Mutations in a minibinder against D,D-heptose 1,7-bisphosphate phosphatase

The target was D,D-heptose 1,7-bisphosphate phosphatase.

Target sequence: MERAVFLDRDGVINEEVNYLSNVNDFKFIKNSIEALKLLSKTEFKIIIITNQSGINRGFFTMEDLNKIHEYMLNKFKSEGIRVDKIYVCPHRPDENCSCRKPQIGMLIEASKEFNIDLSKSYFIGDKTVDIKTGKNANCKTILVKTGYGGSDNTYDVTPDFIVNDLLEAAKLIIERQ

Starting binder sequence: MELLAEFTGYPHLRERIFRIELPDGPGYVVEFTLFDDSGRVLEVVRFLADADSERAAARIADDEFERLEERLAQ

Computed backbone of the complex, before any changes:
Amino acid sequence: MERAVFLDRDGVINEEVNYLSNVNDFKFIKNSIEALKLLSKTEFKIIIITNQSGINRGFFTMEDLNKIHEYMLNKFKSEGIRVDKIYVCPHRPDENCSCRKPQIGMLIEASKEFNIDLSKSYFIGDKTVDIKTGKNANCKTILVKTGYGGSDNTYDVTPDFIVNDLLEAAKLIIERQ
Amino acid sequence: MELLAEFTGYPHLRERIFRIELPDGPGYVVEFTLFDDSGRVLEVVRFLADADSERAAARIADDEFERLEERLAQ
Repeated sequence: MERAVFLDRDGVINEEVNYLSNVNDFKFIKNSIEALKLLSKTEFKIIIITNQSGINRGFFTMEDLNKIHEYMLNKFKSEGIRVDKIYVCPHRPDENCSCRKPQIGMLIEASKEFNIDLSKSYFIGDKTVDIKTGKNANCKTILVKTGYGGSDNTYDVTPDFIVNDLLEAAKLIIERQ
Repeated sequence: MELLAEFTGYPHLRERIFRIELPDGPGYVVEFTLFDDSGRVLEVVRFLADADSERAAARIADDEFERLEERLAQ
């Protein structure tokens, strides 16, 4: 079975803004490109898991999001970065879906698609919802201090690791191999 | 108060976001109303969001709905 590094987009890869909907507002967090280059050299599947309730709230469309992801992926390609898949949940919390974090529907889909052992995989995020998601999926959990740094305080959860940014997370994962 | 957004969702919930006037500029109020099967109000949760825009208030509303749901599940 494969292993994965699951990661949030906002506050981990790019700077958090309210409902990022325009490519011109997309800014990589310092060290995120370097981190992803390191992870790309490993056998881990690299999978982005993102909640985007702005779509179903009507603030922007899936087409708007696709343009942002095209920009991001083109930059990744130019840097030699591999991202194996991006999963998006467009739902508001009240829509009774199975995919919105801290539910694990997107991780279950990824596990089936890529034959992933979740128990040997990592979930990296900047919010307590990300840590809850990783715990729910029996992943190892890493909280980064970028973005929210856990300050959302929605869920009372303890991450397995706390690091300053995605680069420190990548180094920790590689070191533990 | 100006109604900016209204959604009806699971289980029997109404979310509203309002803009209000505060001494130092616009403020944003988030309201959750829970109903029983007959349409009777069970609970109203209302708060001033720490937000400077409708979009910021909506993000807080997402987080606060999740906190409400977690509380009710206990």

All structures and changes in binding described here were computed predictions, and none was checked by experiment.

The first candidate carried Arg55Glu in the binder's helix. Arg55 had hydrogen-bonded to target Ser21 and to the backbones of target Tyr19 and Phe59, while resting against both rings. The mutation was predicted to impair binding. Glutamate kept the ring contacts but lost the hydrogen bonds, probably because it cannot donate them as arginine does.

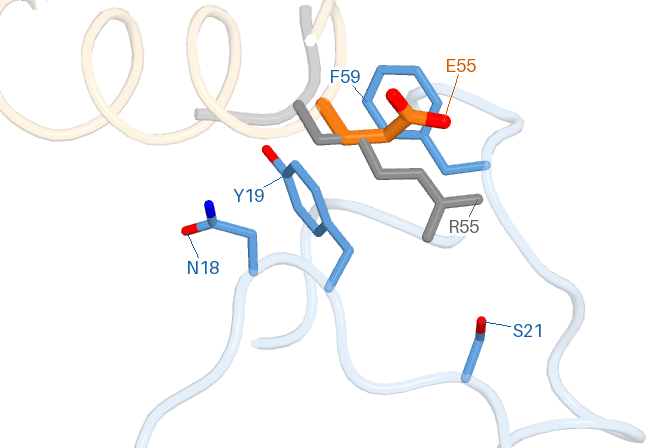
Arg55Glu near target Tyr19, Ser21 and Phe59, with the old side chain gray, the new one orange and target residues blue. The close-ups each come from a single predicted structure, whose polar contacts are dashed; the discussion ignores those that don't recur across predictions.

Arg55Thr put a short, branched side chain in place of the same hydrogen-bonding arginine. The predicted effect was strongly negative. No reliable binding pose emerged, so contacts could not be assigned, but threonine presumably lacked the reach to replace arginine.

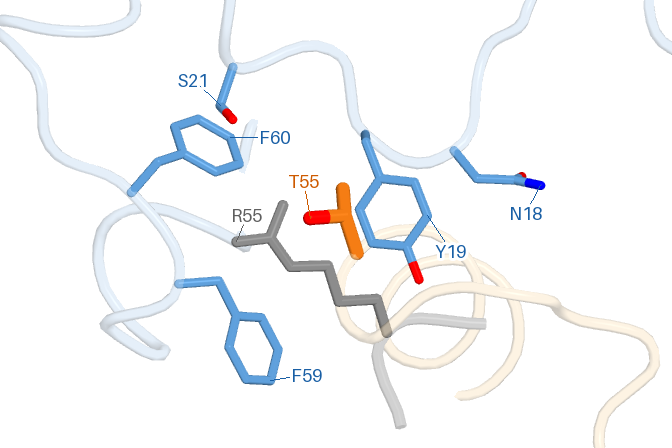
Arg55Thr with target Asn18, Tyr19, Ser21, Phe59 and Phe60.

Glu66Tyr replaced a helix residue that touched target Pro93 and formed a salt bridge with target Arg100. Predicted binding was essentially unchanged, and the starting design remained the current lead. Tyrosine contacted target Pro93, Pro102, Thr154 and Tyr155 and hydrogen-bonded to Arg100 and the Lys101 backbone. These gains may only have offset the lost salt bridge and binder Arg67's lost contact with target Thr154.

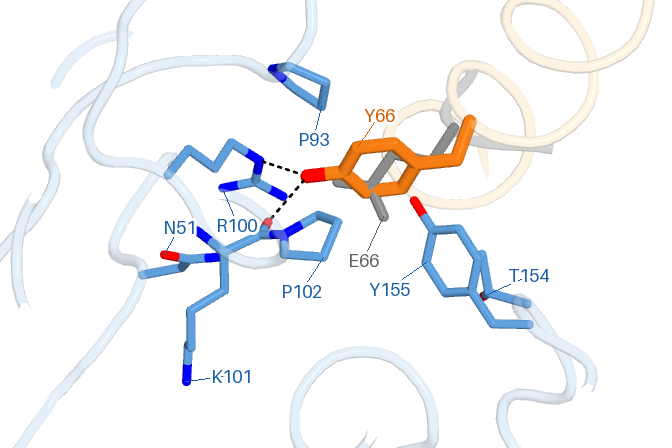
Glu66Tyr among target Pro93, Arg100, Lys101, Pro102, Thr154 and Tyr155.

The next candidate combined Phe7Ala+Ala56Arg+Glu66Asp. Phe7, on the first strand, had lain against target Arg57 and Arg92, Ala56 grazed target Asn18, and Glu66 met target Pro93 and Arg100. Together the mutations were predicted to impair binding. Ala7 touched only target Asp94, Arg56 remained peripheral, and Asp66 kept the salt bridge. Binder Arg59 also lost contacts with target Tyr19 and Tyr148. This candidate alone could not show which mutation was responsible.

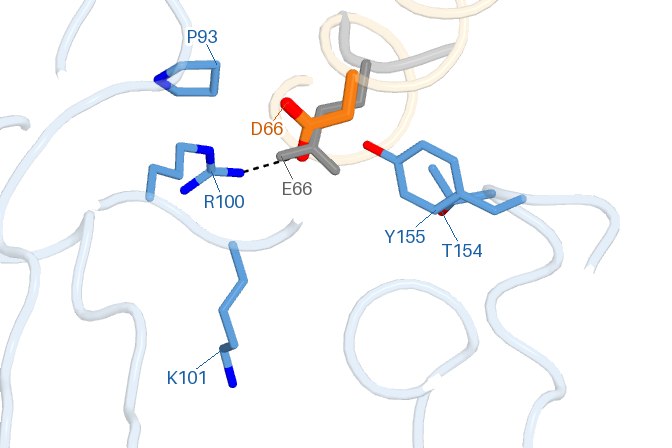
Glu66Asp, from the triple mutant, near target Pro93 and Arg100.

Glu66Asp by itself shortened the acid that had touched target Pro93 and paired with Arg100. The predicted effect was positive, and this became the current lead. Aspartate retained the salt bridge but left Pro93, while binder Tyr10 and Arg67 lost hydrogen bonds to the target backbone. The contacts did not explain the gain, although a shorter side chain may be less costly to immobilize. The preceding setback now pointed to Phe7Ala, Ala56Arg or their combination.

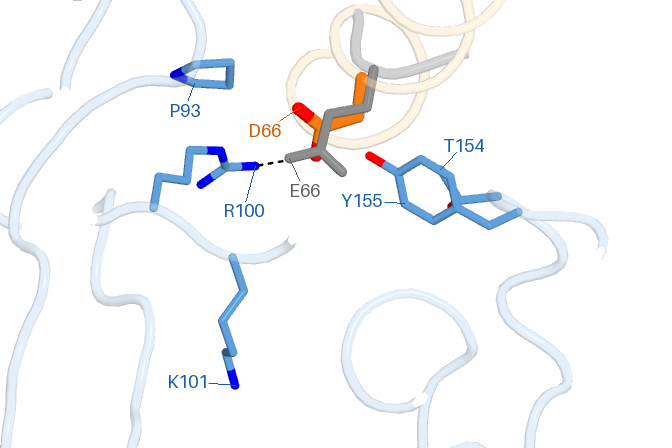
Glu66Asp alone, near target Pro93, Arg100 and Lys101.

Arg59Phe changed a helix residue that hydrogen-bonded to target Asn18 and Tyr148, leaned on Asn18 and Tyr19, and sat near the like charge of target Lys127. It was predicted to improve binding and was carried forward. Phenylalanine stayed against Asn18 and Tyr19, and the backbone at binder positions 58 and 59 hydrogen-bonded to Tyr19. Binder Asp63 gained a salt bridge with Lys127, and binder Tyr10 recovered its backbone bond to target Asp94. Removing charge repulsion while preserving packing was the likely benefit.

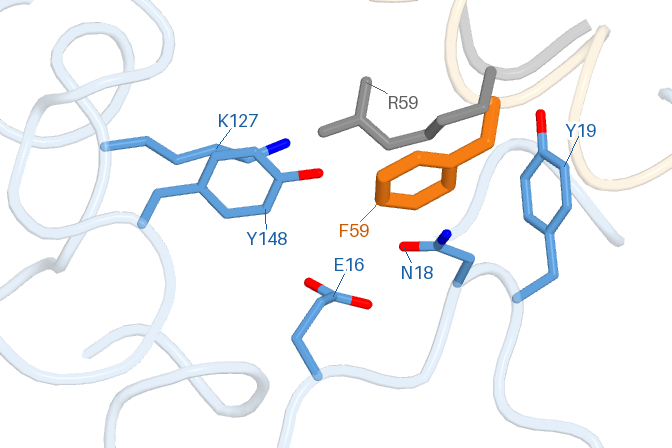
Arg59Phe beside target Asn18, Tyr19, Lys127 and Tyr148.

Glu54Arg reversed the charge of a helix residue lying against target Phe59. The predicted effect was negative. Arginine scarcely reached that ring, so lost packing was a plausible cause.

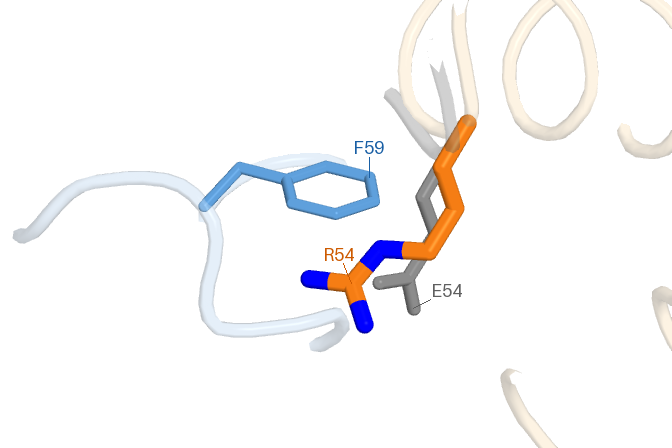
Glu54Arg next to target Phe59.

Phe65Tyr added a hydroxyl to the helix ring that covered target Pro93 and Asp94. Predicted binding stayed about the same, and the mutation was not kept. Tyrosine covered the same residues, with no apparent partner for its hydroxyl, while binder Tyr10 lost its backbone bond to Asp94.

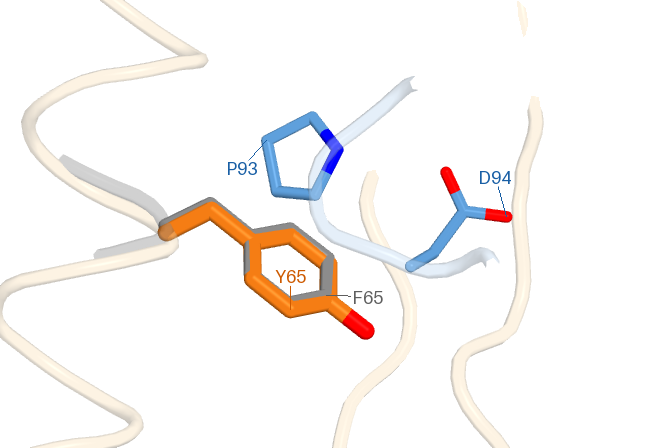
Phe65Tyr against target Pro93 and Asp94.

Phe65Trp enlarged that same ring over target Pro93 and Asp94. This candidate was predicted to improve binding and became the current lead. Tryptophan kept both partners, and binder Phe7 gained contact with Asp94. The broader ring may have covered this target loop more fully.

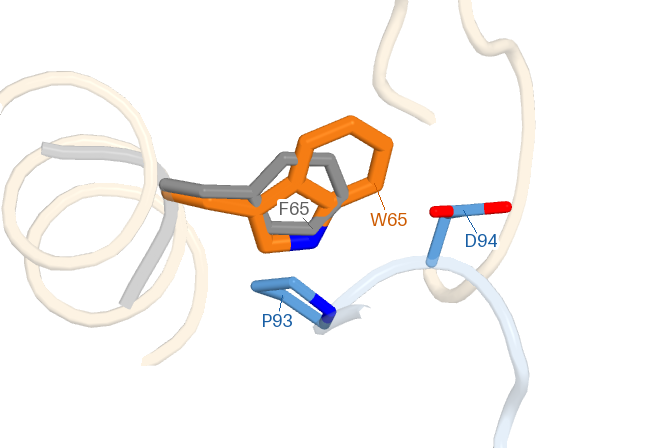
Phe65Trp against target Pro93 and Asp94.

Thr8Gly removed a loop side chain that only brushed target Asp94. The predicted effect was neutral, leaving the current lead in place. Glycine was similarly peripheral, suggesting that threonine had contributed little, although binder Tyr10 lost its contacts with target Asp94 and Asn96.

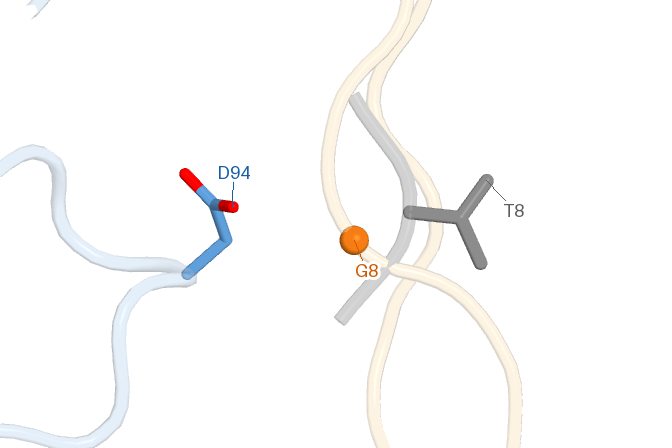
Thr8Gly near target Asp94.

Phe7Tyr+Tyr10Asp+Trp65Phe came next. Phe7 had contacted target Arg92 and Asp94, Tyr10 touched target Asn96 and made a backbone bond to Asp94, and Trp65 covered target Pro93 and Asp94. The combination was predicted to improve binding, and all three mutations were carried forward. Tyr7 and Phe65 kept their predecessors' partners. Asp10 kept the backbone bond and lay against Asp94 instead of Asn96, and binder Gly9 added a backbone hydrogen bond to Asp94. A better-seated loop might have explained the gain, but no single mutation could be credited.

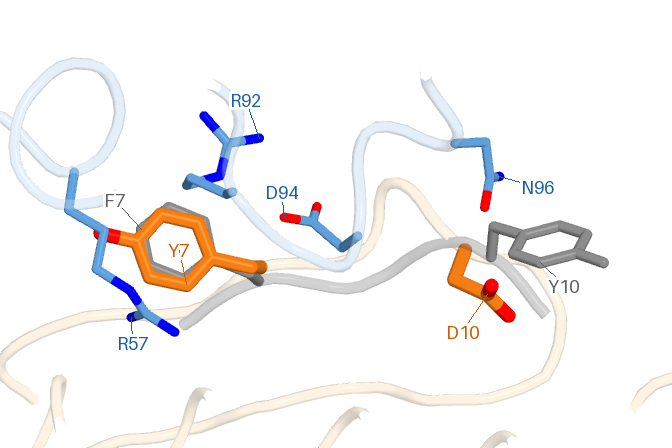
Phe7Tyr and Tyr10Asp with target Arg57, Arg92, Asp94 and Asn96.

Phe65Ser exchanged the ring on target Pro93 and Asp94 for a small polar group. It was predicted to impair binding severely. Serine touched only Pro93, and binder Tyr7 and Asp10 also stopped packing against Asp94. New contacts from binder Tyr7 to target Arg57 and from binder Asp66 to Pro93 apparently could not compensate.

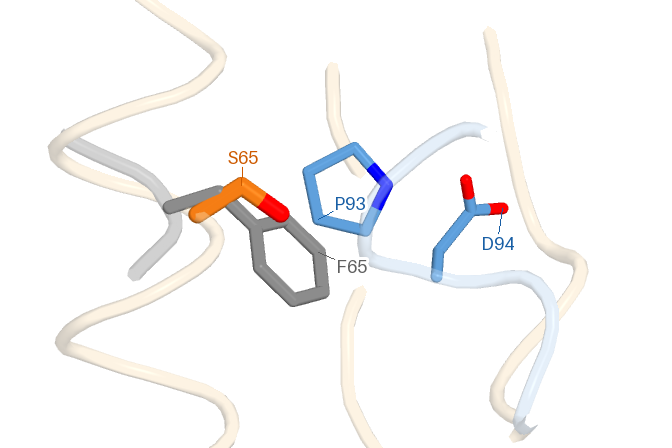
Phe65Ser near target Pro93 and Asp94.

Phe65Ala cut the same ring, with its contacts to target Pro93 and Asp94, back to a methyl group. Here the predicted effect was strongly negative. Alanine reached only Pro93, binder Tyr7 shifted from Asp94 to target Arg57, and binder Ala58 lost packing against target Tyr19. Since polar and nonpolar small residues both fared poorly, aromatic bulk was probably what mattered.

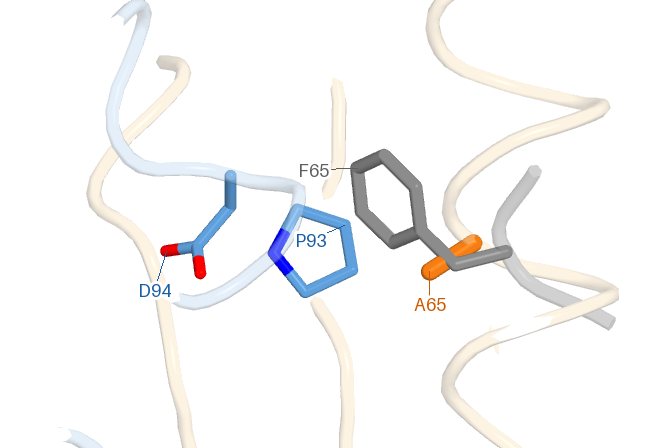
Phe65Ala near target Pro93 and Asp94.

Gly9Phe+Phe59Arg+Phe65Trp altered the loop and helix together. Gly9 had hydrogen-bonded to target Asp94, binder Phe59 contacted target Asn18, Tyr19 and Tyr148, and Phe65 covered target Pro93 and Asp94. The set was predicted to impair binding greatly. Phe9 hardly touched Asp94, and binder Asp10 lost its hold there. Arg59 packed only against Tyr19 and brought positive charge back near target Lys127, while Trp65 kept the ring's usual partners. Given the earlier single mutations, loop disruption and charge repulsion were likelier causes than tryptophan.

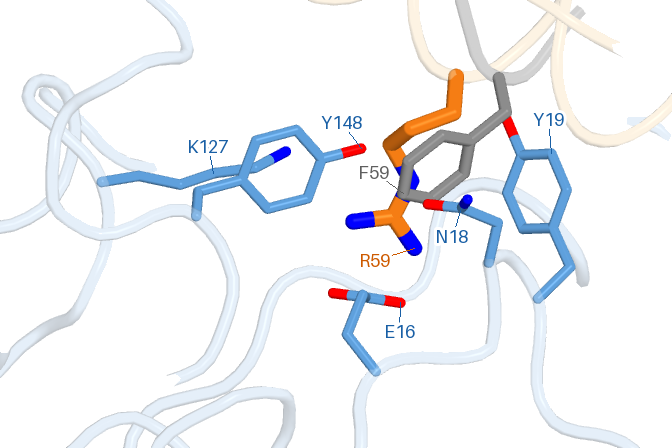
Phe59Arg, from the triple mutant, beside target Asn18, Tyr19, Lys127 and Tyr148.

Ala58Val enlarged a helix residue nestled among target Tyr19, Arg57 and Phe59, with a backbone bond to Tyr19. The predicted effect was markedly negative. Valine touched the same residues but lost that bond. Binder Glu54 left target Phe59, and binder Phe59 left target Tyr148, suggesting that the added bulk displaced the helix.

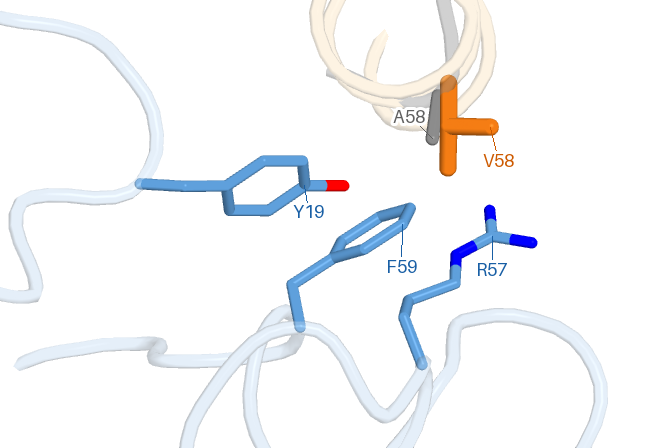
Ala58Val among target Tyr19, Arg57 and Phe59.

Another candidate carried Asp10Tyr+Arg55Lys+Asp62Glu. Asp10 had engaged target Asp94, and Arg55 had bonded to target Tyr19, Ser21 and Phe59. Asp62, in the helix, had hydrogen-bonded to target Tyr19 and Ser53, paired with Arg57 and touched Pro93. These mutations were predicted to impair binding substantially. Tyr10 and Glu62 preserved the earlier contacts, and Glu62 added a salt bridge to target Arg100. Lys55 lost arginine's hydrogen bonds, and binder Glu54 left target Phe59. The missing bonds were a plausible cause, as with Arg55Glu, though the mutations were not separated.

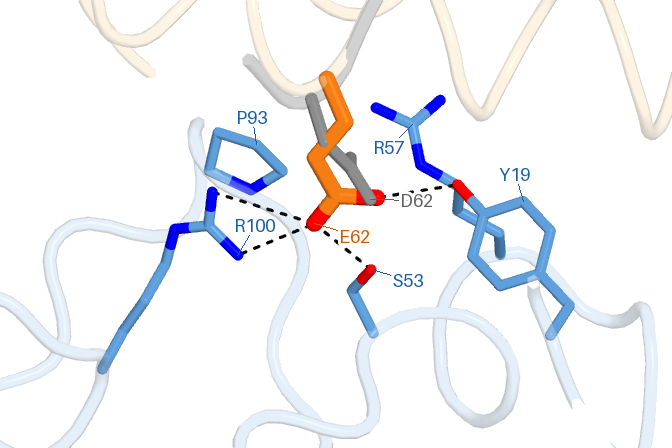
Asp62Glu, from the triple mutant, among target Tyr19, Ser53, Arg57, Pro93 and Arg100.

Asp62Leu placed a hydrophobic residue where aspartate had engaged target Tyr19, Ser53, Arg57 and Pro93. The predicted effect was sharply negative. The model found no dependable pose, plausibly because leucine could supply neither the hydrogen bonds nor the salt bridge.

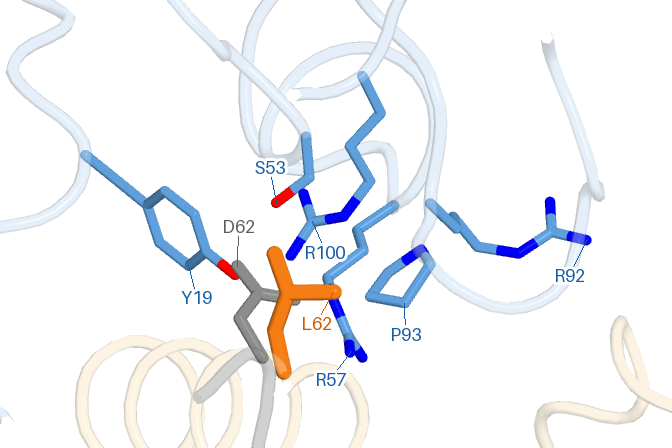
Asp62Leu laid onto the earlier design's pose, with target Tyr19, Ser53, Arg57 and Pro93.

The best design overall differed from the start by Phe7Tyr+Tyr10Asp+Arg59Phe+Glu66Asp. Its interface was modelled with confidence, and it was predicted to bind far better than the starting design.

Final binder sequence: MELLAEYTGDPHLRERIFRIELPDGPGYVVEFTLFDDSGRVLEVVRFLADADSERAAAFIADDEFDRLEERLAQ

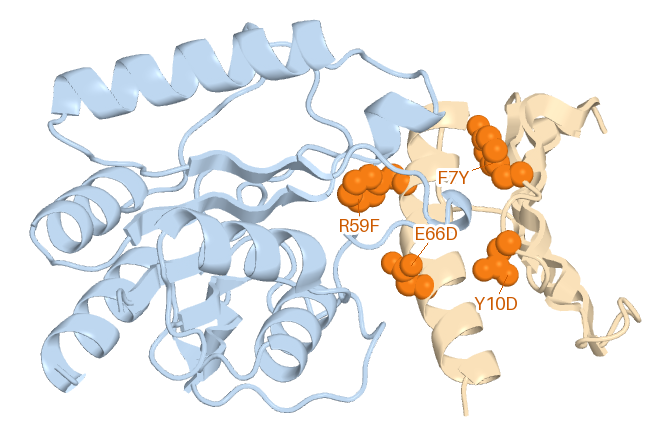
The final complex, with the target pale blue, the binder pale orange and side chains that differ from the start as orange spheres.

For this target, the predictions favored a helix anchored by Arg55, donating hydrogen bonds around target Tyr19, Ser21 and Phe59, and by Asp62, engaging target Tyr19, Ser53 and Arg57. They favored a small alanine at binder position 58, glutamate over arginine at 54, and an uncharged ring at 59. Position 65 called for an aromatic side chain over target Pro93 and Asp94, and position 66 did best with aspartate facing target Arg100. Binder Tyr7, Gly9 and Asp10 were favored as a group around target Asp94. The changes the predictions disfavored most were replacing Arg55 or Asp62, adding bulk at 58 and shrinking 65, and they also argued against positive charge near target Lys127. Additional contacts alone did not ensure better predicted binding.